Q: A glutamate sits on one of the target's helices, beside a strand rich in hydrophobic residues. What binds there?

A: The candidate is a nanobody, and the target is a putative Se/S carrier protein-like domain-containing protein from Clostridiaceae. All structures and outcomes here are a model's predictions, plausible but unverified by measurement.

Q: The target sequence is: MEKKYIVTFKNTHDAIKAEERCKENSIKITVIPTPTYITLSCGISIRLENGAFEQFKGICENIDYKSIYQQESNEYHEIKL

The starting nanobody, numbered sequentially rather than by an antibody scheme, is: DVQLVESGGGSVQAGGSLRLSCAASGKTFNILTMGWFRQAPGKEREGVAAGYTLLGTEYYADSVKGRFTVSLDNAENTVYLQMNSLKPEDTALYYCAAAEEYEYGTIEPSQFAYWGQGTQVTVSS

Predicted starting complex, target first:
Amino acid sequence: MEKKYIVTFKNTHDAIKAEERCKENSIKITVIPTPTYITLSCGISIRLENGAFEQFKGICENIDYKSIYQQESNEYHEIKL
Amino acid sequence: DVQLVESGGGSVQAGGSLRLSCAASGKTFNILTMGWFRQAPGKEREGVAAGYTLLGTEYYADSVKGRFTVSLDNAENTVYLQMNSLKPEDTALYYCAAAEEYEYGTIEPSQFAYWGQGTQVTVSS
């Protein structure tokens, strides 16, 4: 079962900083438009696969993100770390 | 529903310069990257350069670093490729491409959803 995780941000500045931190830590991310079902966030989000998400959790205290969603097919479920 | 139109190709002597342009039109709202690919006869299409709209950073293939510069004009939805110090091995059909998502550090054709028709660049000895 392959799950994807969507990390959202309050603004573009936070998204840019998050990408920089992930790159510094060799975490493979995909930059995407924020899914339309996710509101009240900036329009840019980061998608992570399972392995990258485990790495992200190790550094997420140093990243200013708004919310994290687990994506299964077309469904999004907010999760708390 | 995104159209890409390249221009600026042509013939030039080795050591010369050319500037390619690619204008995007249609539903460009979600385009996060634009870039350039090239294909020489008998070879596979290869990534040349890409610009990322969010970060303002750029990616270059090793073979063109220091000679080619990609730039984006977000107001015009246009990407440019400045090609300097051209070599005969740069001869190829150059394609503009665009994507609604990107993975930094890679430039593979499968990552791009929209493609132009290509513009020919020919560099003679």

In the first step, the binder's Leu55 goes to Tyr and Glu101 to Phe. Is it true that this variant and the starting design bind about equally?

A: False; predicted binding is far worse. Leu55 in CDR2 lies against the target's Ile16, while Glu101 in CDR3 rests on Thr30 and Ile32 and forms a salt bridge with Arg47. The variant has no reliable placement, and either edit could be responsible.

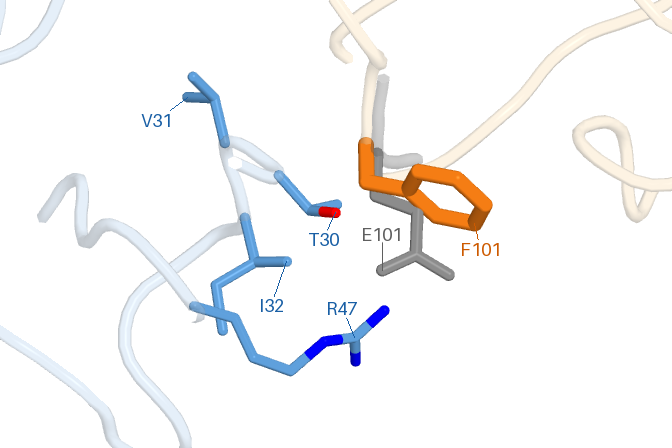
Glu101 to Phe near the target's Thr30, Ile32 and Arg47, with the old side chain gray, the new one orange and target residues blue. Here and below, any dashes link polar atoms that lie close in one sampled model; only those that persist from model to model count as bonds in the text.

Q: Does Tyr102 to Ile tend to improve or spoil binding?

A: It is predicted to spoil it badly. This CDR3 tyrosine hydrogen-bonds to the target's Glu19 and meets Val31 through both packing and a backbone-to-backbone hydrogen bond. With isoleucine, which probably cannot replace the ring's reach, no dependable pose emerges.

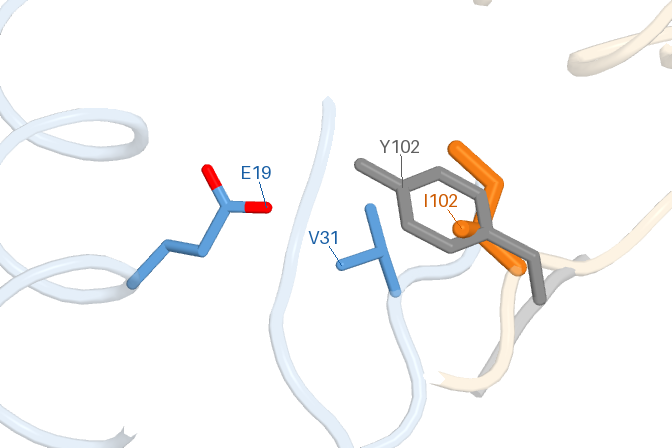
Tyr102 to Ile beside the target's Glu19 and Val31.

Q: How does Leu55 to Glu affect the bound state?

A: Its modelled stability is about unaltered. Contact with the target's Ile16 gives way to a like charge near Glu19, and the binder's Leu32 leaves the target's Ile44. These contacts don't explain the tolerance.

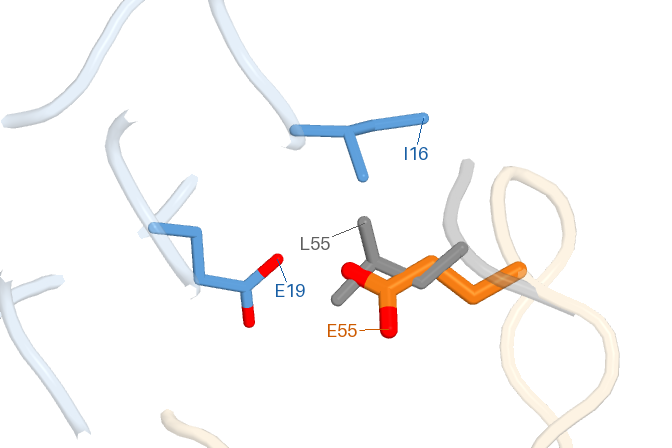
Leu55 to Glu near the target's Ile16 and Glu19.

Q: Do Glu103 to Tyr and Tyr104 to Ile together make the binder stick better?

A: No, predicted binding is far worse. In CDR3, Glu103 pairs with the target's Lys28, and Tyr104 packs against and hydrogen-bonds to Lys23. Removing both lysine partners leaves the pose uncertain.

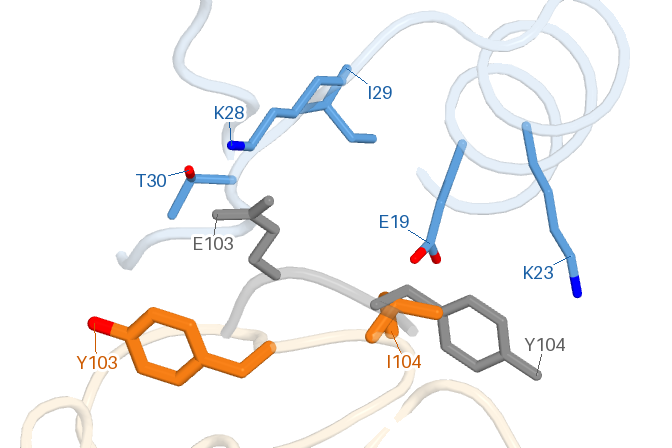
Glu103 to Tyr and Tyr104 to Ile, laid onto the earlier pose, by the target's Lys23 and Lys28.

Q: Which way does Leu55 to Arg shift affinity?

A: Upward, in the prediction. The position trades packing on the target's Ile16 for a salt bridge with Glu19, which plausibly explains the gain. This variant becomes the incumbent, the design that subsequent edits build on and are compared with.

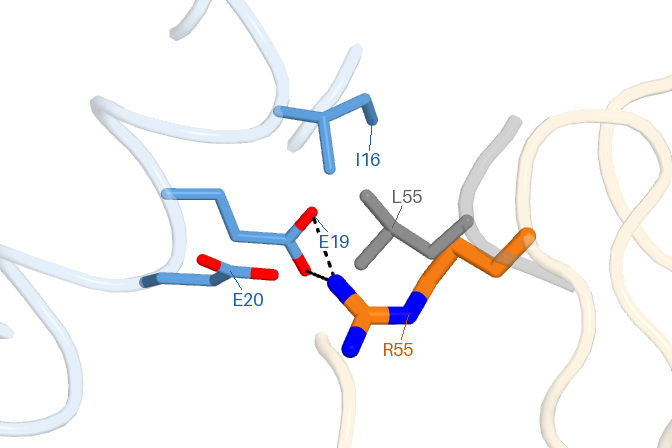
Leu55 to Arg near the target's Ile16, Glu19 and Glu20.

Q: With Tyr104 to Trp and Gln111 to Arg, would the binder lose grip?

A: No, its predicted grip tightens, and both edits carry forward. Trp104 keeps the contact with the target's Lys23, offering a broader ring. Arg111 in CDR3, where glutamine made no steady contact, sits near the like charges of Lys28 and Arg47. The binder's Tyr52 in CDR2 also gains packing and a hydrogen bond with Glu19. Neither edit can be credited alone.

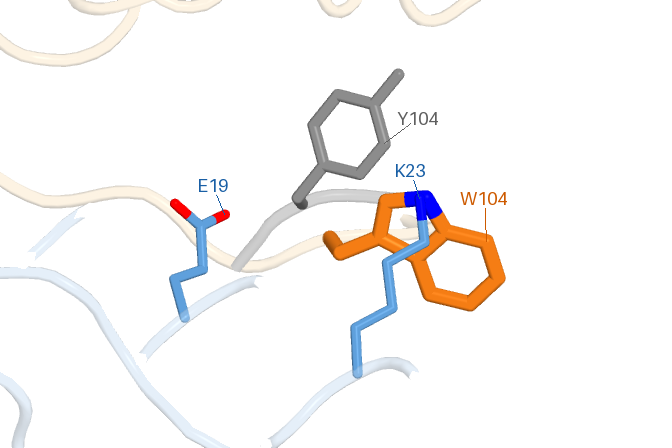
Tyr104 to Trp by the target's Glu19 and Lys23.

Q: Ala113 to Asp binds about as well as the incumbent. True or false?

A: False; it is predicted to bind worse. Neither residue at this CDR3 position steadily touches the target, so the effect is presumably indirect. Tyr52 loses Glu19, although the binder's Glu101 gains contact with the target's Ile32.

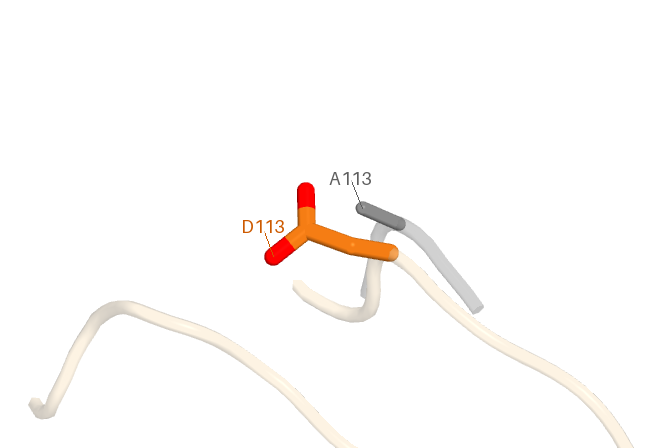
Ala113 to Asp, with no target residue close enough to draw.

Q: Do Tyr102 to Leu and Arg111 to Leu improve binding or spoil it?

A: They spoil it greatly in the model, which finds no convincing pose. Arg111's like-charge neighbours were no obvious asset, whereas Tyr102 lay against the target's Glu19 and Val31. Given the isoleucine result, losing the ring is the likelier cause.

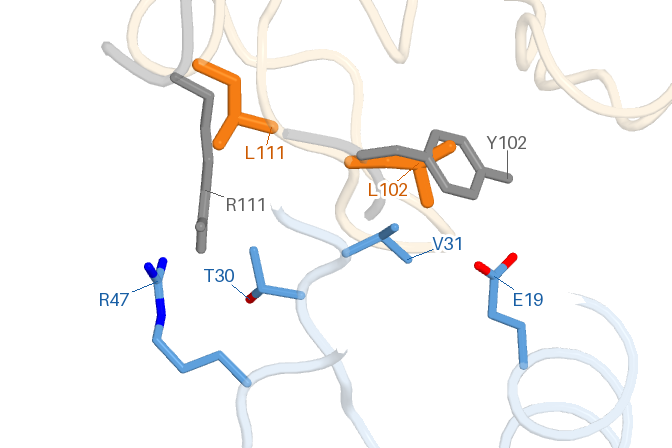
Tyr102 to Leu and Arg111 to Leu near the target's Glu19, Val31 and Arg47.

Q: What do Phe29 to Leu and Tyr102 to Trp do to the bound state?

A: They are predicted to destabilise it. In CDR1, Phe29's faint touch on the target's Cys42 disappears. Trp102 preserves the packing and backbone bond with Val31 but no longer rests on Glu19. A ring here seems to preserve the pose, though either edit may cause the decline.

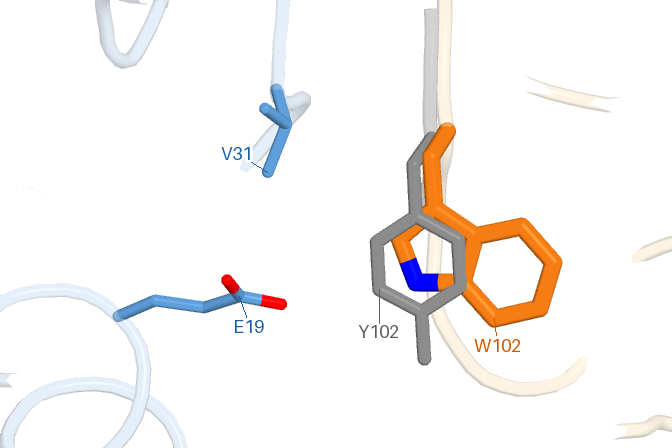
Tyr102 to Trp beside the target's Glu19 and Val31.

Q: Do Arg55 to Lys and Glu100 to Phe make it stick better?

A: No, computed binding is much worse. Lys55 keeps the Glu19 salt bridge and adds packing there and on the target's Ile16, while position 100 in CDR3 only grazes the strand either way. Those contacts explain little, but the binder's Tyr52 loses Glu19 and Glu103 loses a hydrogen bond to the target's Thr30.

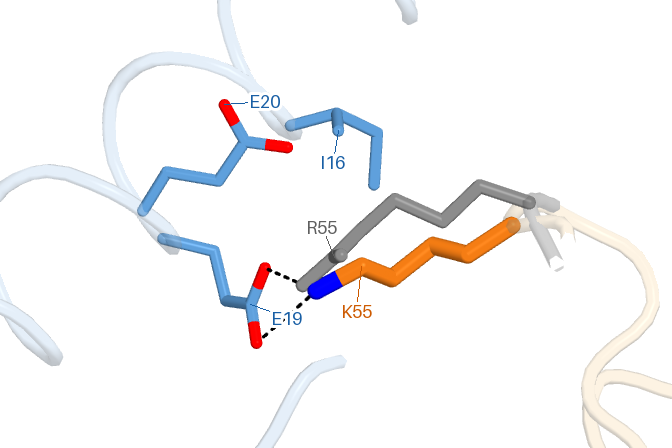
Arg55 to Lys near the target's Ile16 and Glu19.

Q: Predict the direction for Arg55 to Val with Glu103 to Gln.

A: Downward; expected affinity drops sharply. Val55 scarcely reaches the target's Glu19, and neutral Gln103 keeps the Thr30 hydrogen bond but loses Lys28. Two salt bridges vanish together, the pose shifts, and Tyr52 leaves Glu19.

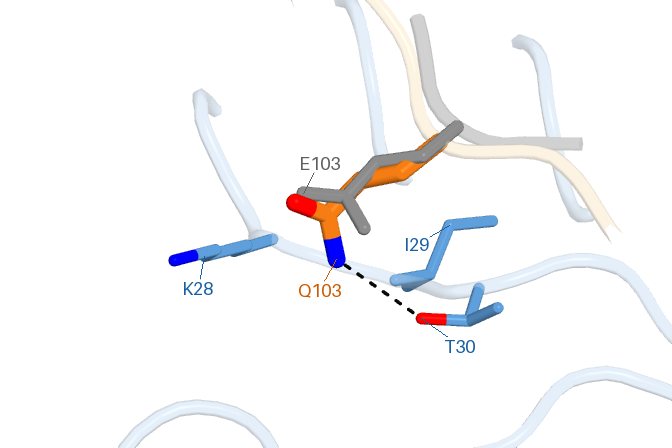
Glu103 to Gln by the target's Lys28 and Thr30.

Q: Would Asn30 to Gly with Thr33 to Ser loosen the grip?

A: Yes, the modelled grip loosens greatly. Asn30 rests on the target's Pro33, which glycine merely brushes; the binder's position 33 makes no steady contact either way. CDR1 may become more flexible. Tyr102 gains a hydrogen bond to Glu19, but Tyr52 loses Glu19 and Glu103 loses its bond to Thr30.

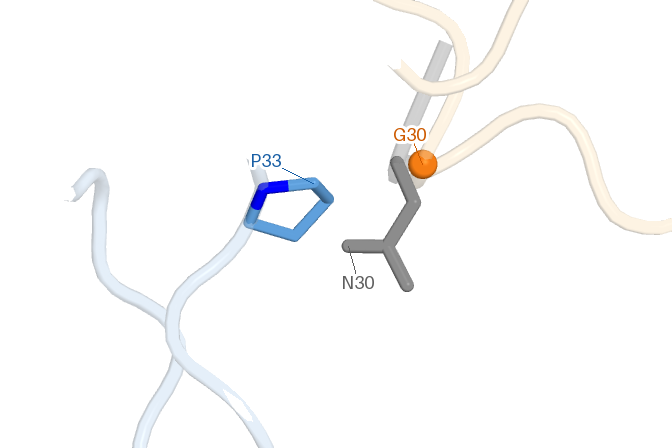
Asn30 to Gly against the target's Pro33.

Q: Leu32 to Glu with Tyr52 to Asn roughly matches the incumbent. True or false?

A: False; predicted binding is far worse, with no trustworthy pose. Leu32 in CDR1 covers the target's Val31 and Ile32, a poor setting for a charge, and asparagine probably falls short of Tyr52's hold on Glu19. Either could matter.

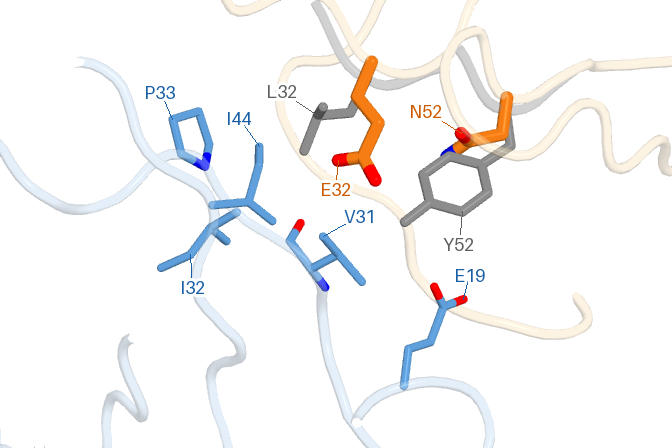
Leu32 to Glu and Tyr52 to Asn, laid onto the earlier pose, near the target's Glu19, Val31 and Ile32.

Q: Does Leu54 to Tyr help or harm binding?

A: It is predicted to harm it. The CDR2 ring keeps leucine's contact with the target's Ile44 and adds Thr12. However, Tyr52 loses Glu19, which Tyr102 now hydrogen-bonds, and Glu103 loses its Lys28 salt bridge. The bulk may displace the binder slightly.

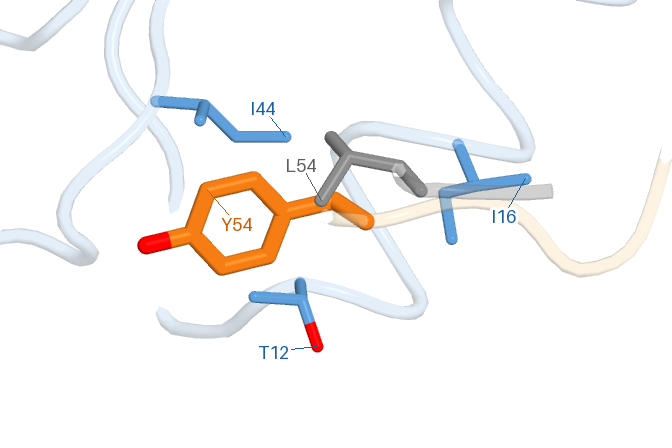
Leu54 to Tyr near the target's Thr12 and Ile44.

Q: How would you characterise the effect of Leu54 to Trp?

A: The modelled complex is destabilised. Tryptophan reaches the target's Ile16 and Val31 as well as Ile44, yet the same links to Glu19 and Lys28 break. Extra local packing apparently fails to compensate.

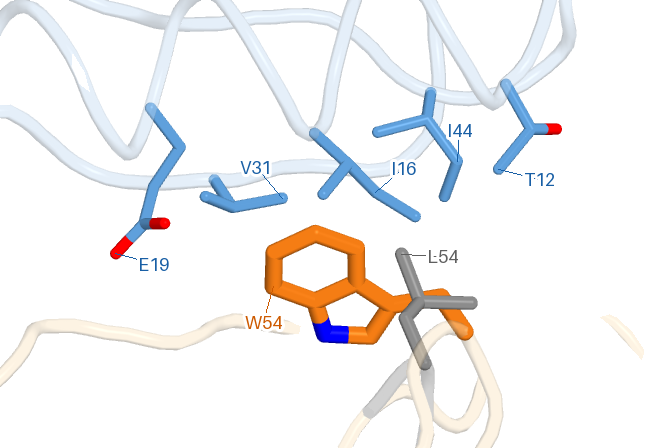
Leu54 to Trp among the target's Ile16, Val31 and Ile44.

Q: Do Leu54 to Val and Arg55 to Asn make it stick better?

A: Yes, predicted binding improves, making this the incumbent. Val54 touches the target's Ile16 as well as Ile44. Asn55 gives up the Glu19 salt bridge and settles on Ile16, as does Tyr52. The smaller pair may let CDR2 sit closer to the helix.

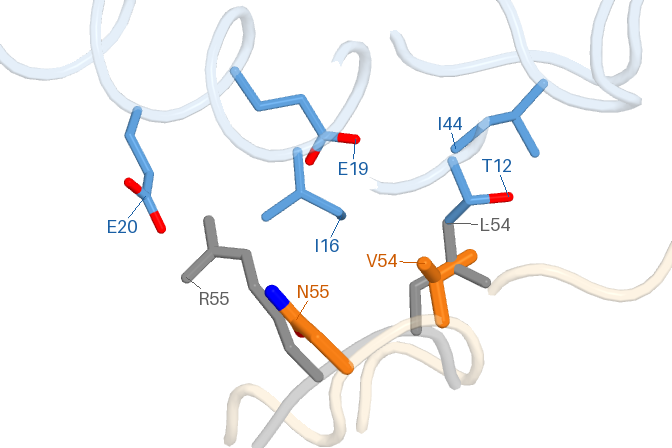
Leu54 to Val and Arg55 to Asn near the target's Ile16, Glu19 and Ile44.

Q: Which way does Asn55 to Ser move affinity?

A: Neither way; predicted affinity is about unchanged, and Asn55 stays. Serine makes no steady contact and Tyr52 also leaves the target's Ile16, suggesting those contacts contribute little.

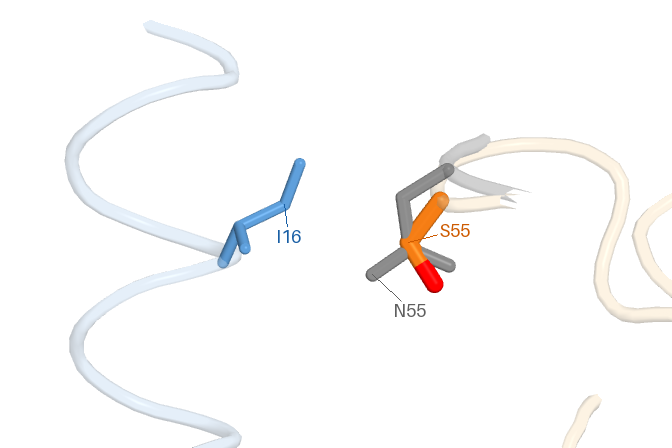
Asn55 to Ser beside the target's Ile16.

Q: Would Tyr52 to Val with Asn55 to Ile cost it grip?

A: Yes, its predicted grip loosens greatly, and no clear pose remains. Asn55 only touched the target's Ile16, while Tyr52 spanned Ile16, Glu19 and Val31 and hydrogen-bonded to Glu19. The lost tyrosine is the likelier cause, though it is not isolated.

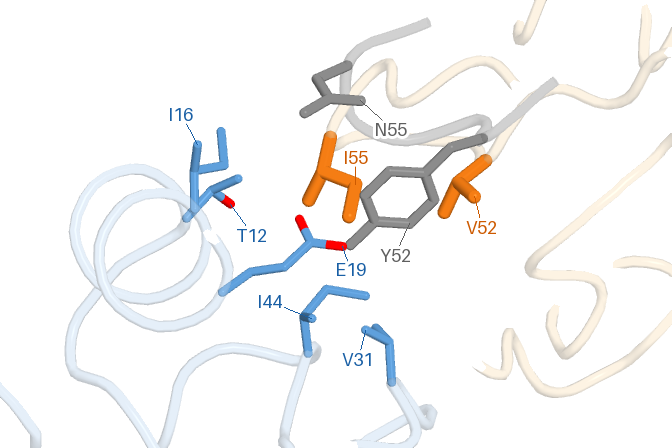
Tyr52 to Val and Asn55 to Ile near the target's Ile16, Glu19 and Val31.

Q: Which design is best overall?

A: The one carrying Leu54 to Val, Arg55 to Asn (originally Leu), Tyr104 to Trp and Gln111 to Arg. It is predicted to bind far better than the start, with a confidently modelled interface.

Its sequence is: DVQLVESGGGSVQAGGSLRLSCAASGKTFNILTMGWFRQAPGKEREGVAAGYTVNGTEYYADSVKGRFTVSLDNAENTVYLQMNSLKPEDTALYYCAAAEEYEWGTIEPSRFAYWGQGTQVTVSS

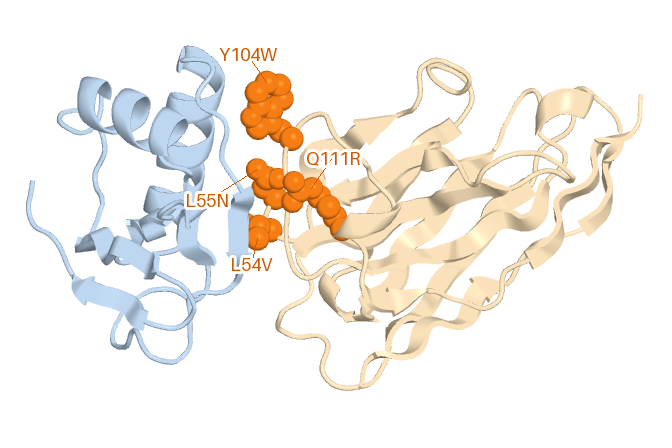
The final complex, with the target pale blue, the binder pale orange and side chains that differ from the start as orange spheres.

Q: What does this target want from a binder?

A: The predictions favor tyrosines at binder positions 52 and 102, the first hydrogen-bonded to the target's Glu19 and the second paired with the backbone of Val31. They favor hydrophobic Leu32 over the strand from Val31 to Pro33, Asn30 against Pro33, and a compact aliphatic residue at 54 against Ile16 and Ile44. In CDR3, they favor glutamates at 101 and 103, facing Arg47 and Thr30, and an aromatic at 104 on Lys23. Several of these preferences rest on paired edits. Position 55 accepts varied chemistry, and its salt bridge is optional. Avoid large rings at 54, aliphatic replacements for the two tyrosines, aspartate at 113, and added packing that costs Tyr52 its hold on Glu19.